Interviewer: This site on a Bacillus MaoC-like domain-containing protein sets a strand's backbone hydrogen-bonding groups beside helices bearing greasy and charged side chains. How can one minibinder satisfy both surfaces?

The target sequence is: MKTIEFIISEADIEAFAHVSGDFNPVHLDQEYAKVHGFPNRISHGLLTMGKVWSVLSSHFLKPNDLPYSYEMKFIAPVFVGDTVTLSINHVGDKWTIKGVCAKKPIINATILIKQ

The starting binder is: EKTVTATLSDGGEPEAYAEVTREEDDGEFSYTLKLEFSDKYREKVRKRIDENFDGLDDGIKVFLLMAAALLPALKFPF

Predicted structure:
């Protein structure tokens, strides 16, 4: 098991909104997020998936590895600026990843890489 | 529990597959997104990896190339 941390930055959210076309204010407007019950803006779910893939790929995979399967359960929102801690395990072709923020679960993921 | 699926194909064999499942537990919702990619589709993506996405790192760009064609067919909640 390895642990790796990342943060979803304001710049990440803004760049992802432009690339994806998803400008939902829950991601971009702090007051809107607060009115809707969140302490801060939340990451796009797909940005979180992309970030998790980026961490896995850069630390453990070969340059041209691509997933055969990528599954993520979104347990709780990921807030802009908060530290996400990933616990990464590998058995055979299967990578299992648990993400926590302040020790509370936020995502679980399974990625299949066939070698 | 409610599931929505999408499949990408080129007129024959499936190239990519996406599935979004919503689960409700004690008044709270959770979502699962499952993506699957064929050998053929992964080769197409490898050829497209040169595409530049401003302000994003290379790993996020690769993920977007893998997933982008499936997402318009899904009503992904976030």
């Amino acid at each position: 098991m390895k642990t790796i941390e990342f943060i979803i930055s304001e710049a990440d959210i803004e760049a992802f909104a432009h690339v994806s076309g998803d400008f939902n204010p829950v991601h971009l407007d702090q007051e809107y997020a607060k009115v809707h019950g969140f302490p801060n803006r939340i990451s796009h779910g797909l940005l979180t998936m992309g970030k998790v893939w980026s961490v896995l790929s850069s630390h453990f995979l070969k340059p041209n590895d691509l997933p055969y399967s990528y599954e993520m359960k979104f347990i709780a929102p990921v807030f802009v600026g908060d530290t996400v801690t990933l616990s990464i395990n590998h058995v055979g072709d299967k990578w299992t990843i648990k993400g926590v923020c302040a020790k509370k679960p936020i995502i679980n993921a399974t990625i299949l890489i066939k070698q | 529990e409610k599931t929505v699926t999408a499949t990408l194909s080129d007129g024959g064999e499936p190239e990519a597959y996406a599935e979004v499942t919503r689960e409700e537990d004690d008044g709270e919702f959770s979502y699962t997104l499952k993506l699957e990619f064929s050998d053929k589709y992964r080769e197409k993506v490898r050829k497209r990896i040169d595409e530049n996405f401003d302000g994003l790192d290379d790993g996020i760009k690769v993920f977007l190339l893998m997933a982008a064609a499936l997402l318009p067919a899904l009503k992904f909640p976030f």

Designer: It lays its third strand along the target's strand and its second helix against the target's helices. Every structure and change in binding discussed here is a prediction, not a measurement. Each mutant is compared with the parent sequence, the best design so far.

Interviewer: Binder Leu33, in that strand, touches target Met49 and pairs backbones with Met72. What does Leu33 to Ile do?

Designer: It is predicted to be neutral. Ile keeps both interactions and reaches target Phe74, while binder Glu23 loses its salt bridge to target Lys73. The changes may offset each other.

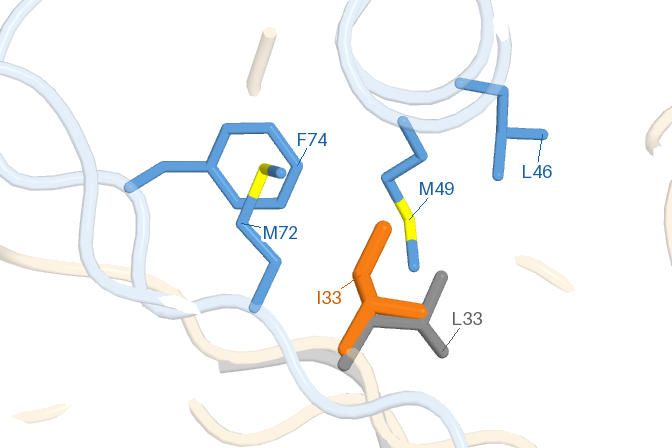
Leu33 to Ile, with the old side chain gray, the new one orange, and target residues including Met49, Met72 and Phe74 blue. These views use one predicted model apiece and draw its polar contacts as dashes; the discussion ignores those that don't recur across predictions.

Interviewer: And Tyr31 to Glu, where the binder's backbone hydrogen-bonds to target Phe74?

Designer: That substitution is predicted to be deleterious. The bond survives, so contacts don't explain it. Glu may simply support a strand less well than Tyr.

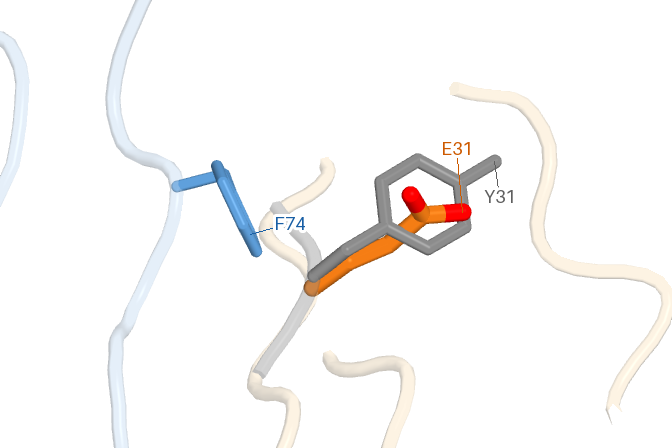
Tyr31 to Glu beside target Phe74.

Interviewer: Binder Phe37 rests on target Pro67 and pairs backbones with Tyr68. How does Phe37 to Tyr fare?

Designer: The prediction is deleterious. The ring touches target Leu66 instead, the backbone pairing goes, and binder Asp39 and Arg42 lose their hydrogen bonds to target Tyr68. The added hydroxyl probably fits poorly here.

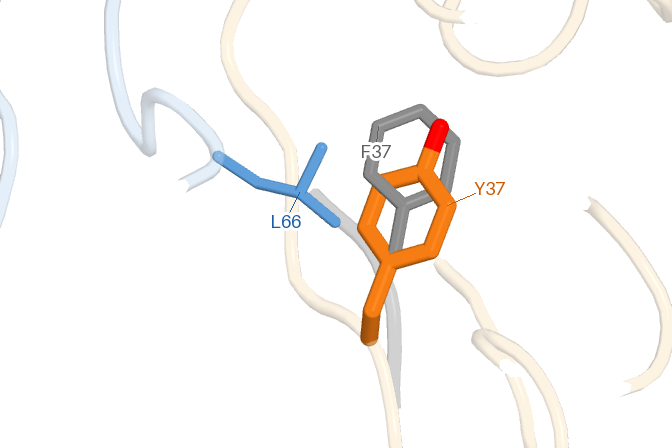
Phe37 to Tyr near target Leu66, with the old binder overlaid on the new pose.

Interviewer: What about Leu35 to Ser with Val45 to Phe? Leu35 pairs backbones with target Tyr70, and Val45 touches target Leu66.

Designer: Together they are predicted to be strongly deleterious. Phe45 still meets Leu66, but the strand slips: Ser35 bonds to target Pro67 and Tyr68, and binder Phe29 replaces Tyr31 opposite target Phe74. Either losing a hydrophobic anchor or adding bulk could be responsible.

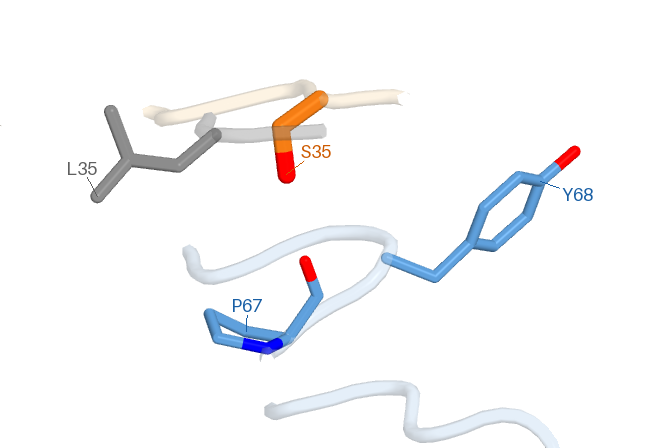
Leu35 to Ser near target Pro67 and Tyr68, with the old binder overlaid on the new pose.

Interviewer: In the binder's second helix, Leu64 lies against target Phe16 and Val19. What happens with Leu64 to His?

Designer: This is predicted to be beneficial, and the mutant becomes the parent sequence. His keeps Val19, while binder Leu56 and Ile60 take over contact with Phe16. A flat, partly polar ring may let its neighbours settle better.

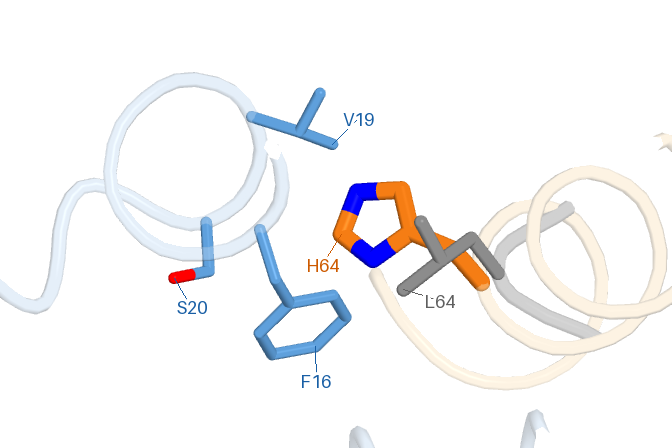
Leu64 to His beside target Phe16, Val19 and Ser20.

Interviewer: Binder Leu56, in a loop, now touches target Ala15, Phe16 and Val19. And Leu56 to Phe?

Designer: It comes out neutral in the prediction. Yet Phe finds no lasting contact, and binder Asp57 loses its salt bridge to target Lys51. The contacts don't explain why that is tolerated.

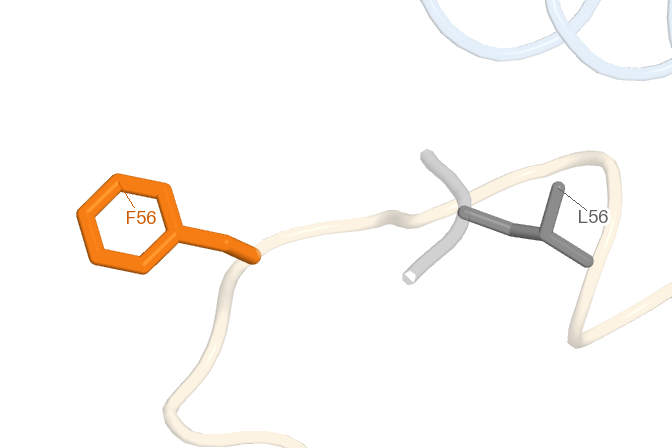
Leu56 to Phe, with the old binder overlaid on the new pose and no target residue close enough to draw.

Interviewer: Ile49, in the binder's first helix, only grazes target Leu66. What of Ile49 to Ala?

Designer: Trimming it is predicted to be neutral. Ala makes no persistent contact, but there was probably little to lose.

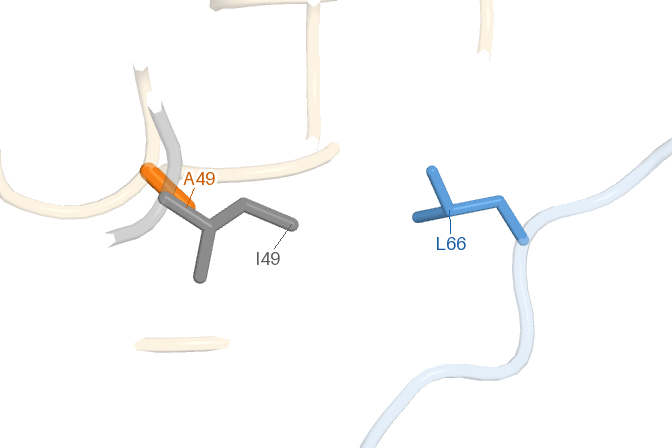
Ile49 to Ala near target Leu66.

Interviewer: On the binder strand, Lys34 touches target Glu71, and Glu36 brushes Tyr68 and Ser69. What about Lys34 to Tyr with Glu36 to Lys?

Designer: The pair is predicted to be neutral. Tyr34 spans target Ser69 and Glu71, and Lys36 leans on Tyr68. This face of the strand is probably exposed, so extra contact buys little.

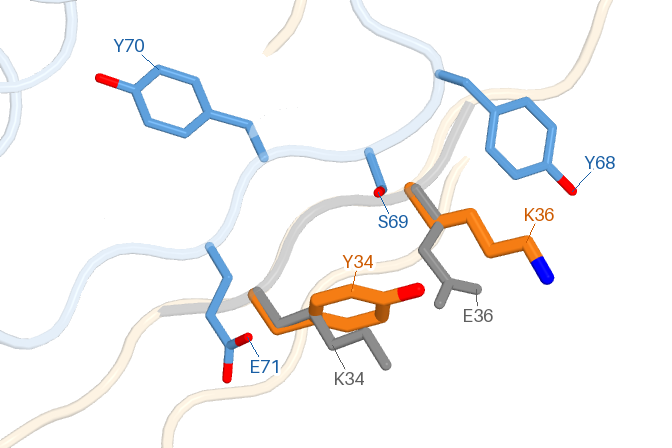
Lys34 to Tyr and Glu36 to Lys opposite target Tyr68, Ser69 and Glu71.

Interviewer: And Lys34 to Phe alone, at that same contact with target Glu71?

Designer: Also neutral, by prediction. Phe covers target Ser69 and Glu71 as Tyr does, suggesting that the positive charge is dispensable.

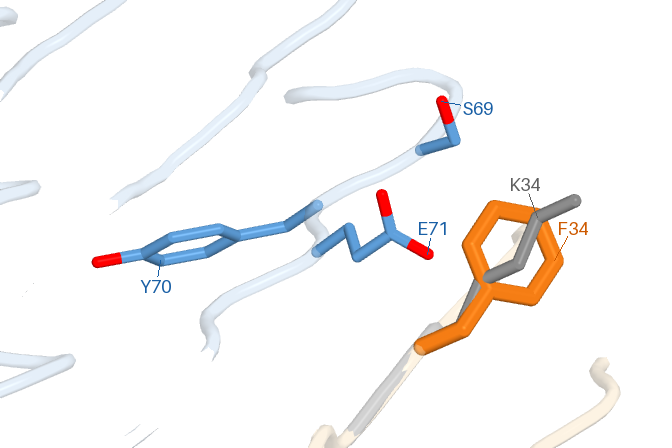
Lys34 to Phe opposite target Ser69, Tyr70 and Glu71.

Interviewer: Binder Ser30 just skims target Lys73 and Phe74. What does Ser30 to Trp change?

Designer: Its effect is predicted to be neutral. Trp lies against Lys73, but covering a flexible surface lysine presumably offers little.

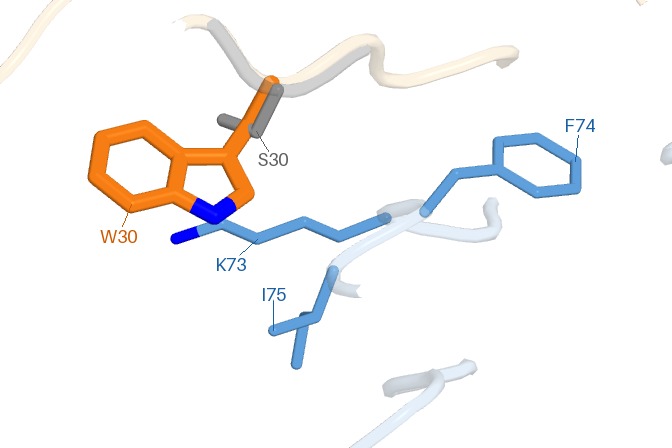
Ser30 to Trp near target Lys73, Phe74 and Ile75.

Interviewer: Binder Asp39 hydrogen-bonds to target Tyr68. How about Asp39 to Trp?

Designer: The swap is predicted to be neutral. The bond disappears and Trp settles on nothing in the target. Water competes for exposed hydrogen bonds, which may make this one cheap to lose.

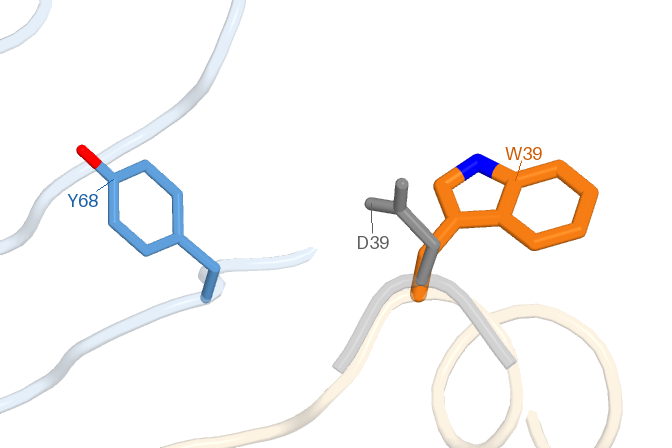
Asp39 to Trp near target Tyr68.

Interviewer: Binder Leu71 meets target Leu46. What follows from Leu71 to Phe?

Designer: A neutral result is predicted. Phe keeps that contact, though binder Ile60 lets go of target Phe16. Either hydrophobic side chain seems adequate.

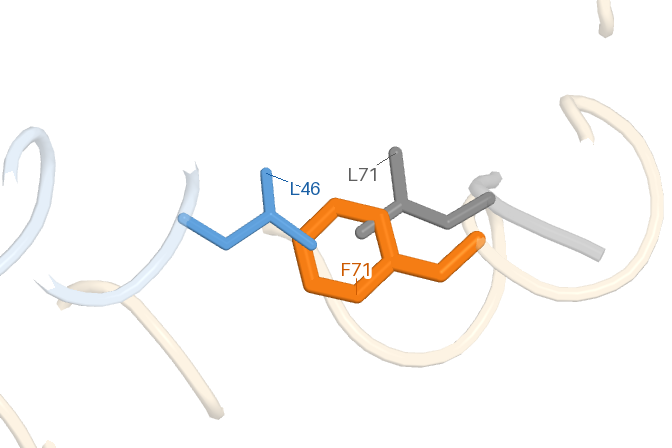
Leu71 to Phe against target Leu46.

Interviewer: Take Lys34 to Arg with Leu35 to Tyr. Lys34 touches target Glu71, and Leu35's backbone bonds to target Ser69 and Tyr70.

Designer: This mutant is predicted to be neutral. Arg34 forms a salt bridge with Glu71, while Tyr35 keeps the Tyr70 pairing and reaches target Leu46 and Met49. Binder Phe76 loses Leu46, so the packing may just be redistributed.

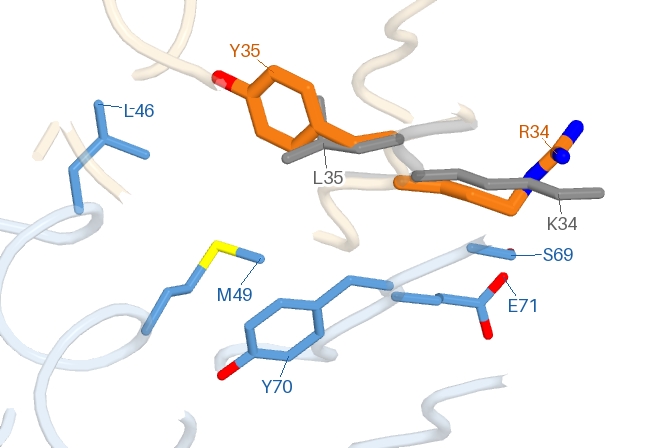
Leu35 to Tyr and Lys34 to Arg among target Leu46, Met49, Tyr70 and Glu71.

Interviewer: What about Leu33 to Val with Arg42 to Gln? Leu33 engages target Met49 and Met72; Arg42 lies on target Leu66 and Tyr68, hydrogen-bonding to the latter.

Designer: The combination is predicted to be beneficial and becomes the parent sequence. Val33 keeps its partners and adds target Phe74, Gln42 retains only Leu66, and binder Leu35 gains target Met49. Val may seat the strand more snugly, but Ile reached Phe74 without benefit, and neither substitution can be credited alone.

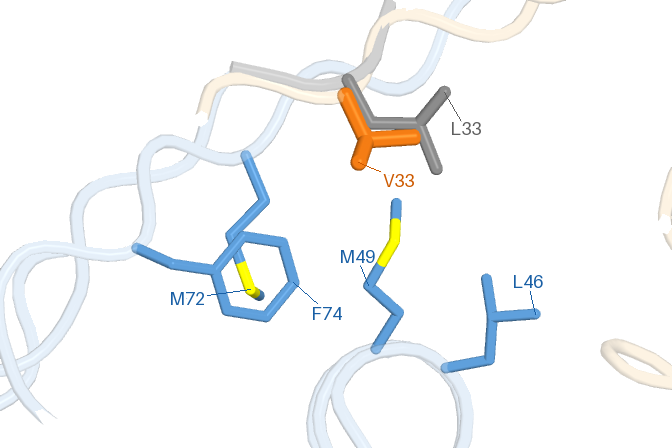
Leu33 to Val beside target Leu46, Met49, Met72 and Phe74.

Interviewer: Binder Glu36 brushes target Tyr68 and Ser69, and the terminal Phe78 sits on target Gly45 and Phe74. And Glu36 to Leu with Phe78 to Tyr?

Designer: Those are predicted to be neutral together. Leu36 touches Ser69, while Tyr78 contacts target Phe74 and Pro77 and bonds to Gly45 through its backbone. The chain end apparently has room for a hydroxyl.

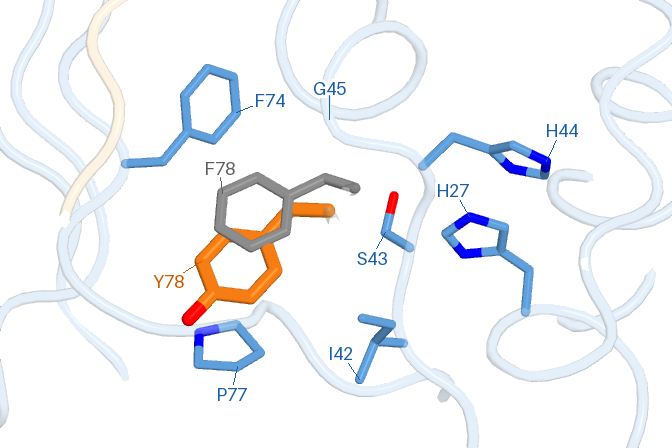
Phe78 to Tyr near target Gly45, Phe74 and Pro77.

Interviewer: Suppose that same Phe78 to Tyr comes with Gly55 to Lys, where the binder loop passes lightly over target Ala11, Asp12 and Ala15?

Designer: That is predicted to be strongly deleterious. Lys55 holds no target contact, and Tyr78 leaves Gly45, touching target Phe74, Ala76 and Pro77. Since Tyr78 was tolerated before, suspicion falls on Lys55, though it isn't tested alone. The loop may need a backbone shape that only glycine adopts easily.

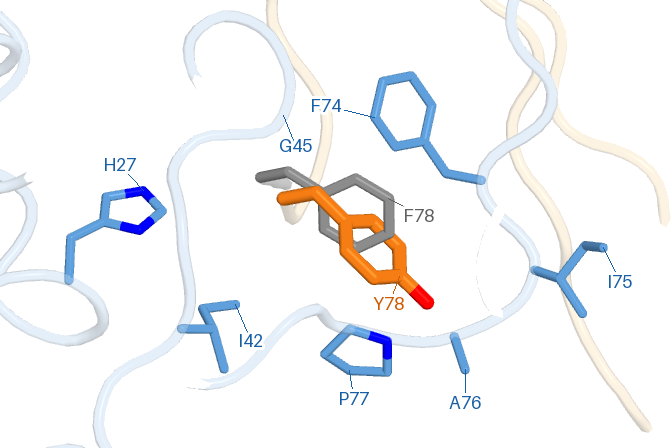
Phe78 to Tyr near target Phe74, Ala76 and Pro77.

Interviewer: Binder Leu35 now touches target Met49 and pairs with Tyr70. What does Leu35 to Asn do?

Designer: Asn is predicted to be deleterious. The backbone pairing stays, but the Met49 contact goes. With Tyr tolerated and the Ser mutant faring badly, this position seems to need a sizeable nonpolar surface.

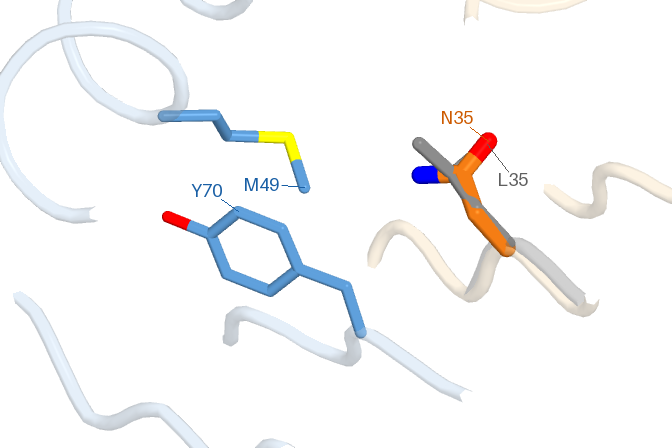
Leu35 to Asn near target Met49 and Tyr70.

Interviewer: Which design comes out best overall?

Designer: The one carrying Leu64 to His, Leu33 to Val and Arg42 to Gln. It is predicted to bind far better than the start, with a confidently modelled interface.

Its sequence is: EKTVTATLSDGGEPEAYAEVTREEDDGEFSYTVKLEFSDKYQEKVRKRIDENFDGLDDGIKVFHLMAAALLPALKFPF

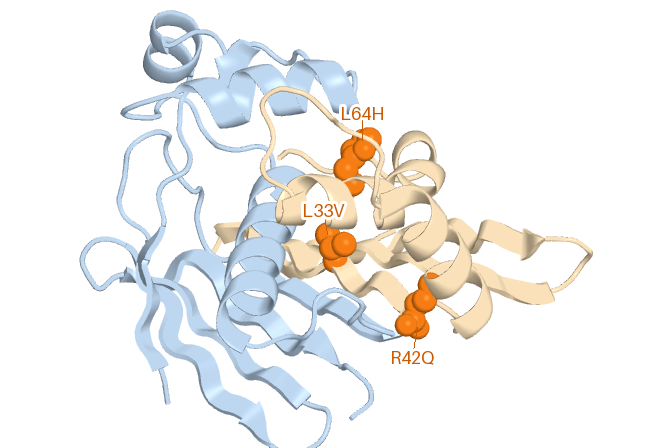
The final complex, with the target pale blue, the binder pale orange and side chains that differ from the start as orange spheres.

Interviewer: So what does this target want from a binder?

Designer: The predictions favor a strand held in register, with binder positions 31, 33, 35 and 37 pairing with target Phe74, Met72, Tyr70 and Tyr68. They favor Tyr at 31, a branched hydrophobic residue at 33, Leu or Tyr at 35, and Phe at 37.

On the helical side, they favor binder His64 by target Phe16 and Val19, and Gln42, introduced alongside Val33, by target Leu66. Binder Ile60 and Phe63 cover the nonpolar surface around target Gly50 throughout, though neither is varied.

Binder positions 30, 34, 36, 39 and 49 look permissive, with little predicted gain from added contacts. The predictions argue against Glu at 31, small polar residues at 35, a hydroxyl on the ring at 37 and, less certainly, replacing Gly55.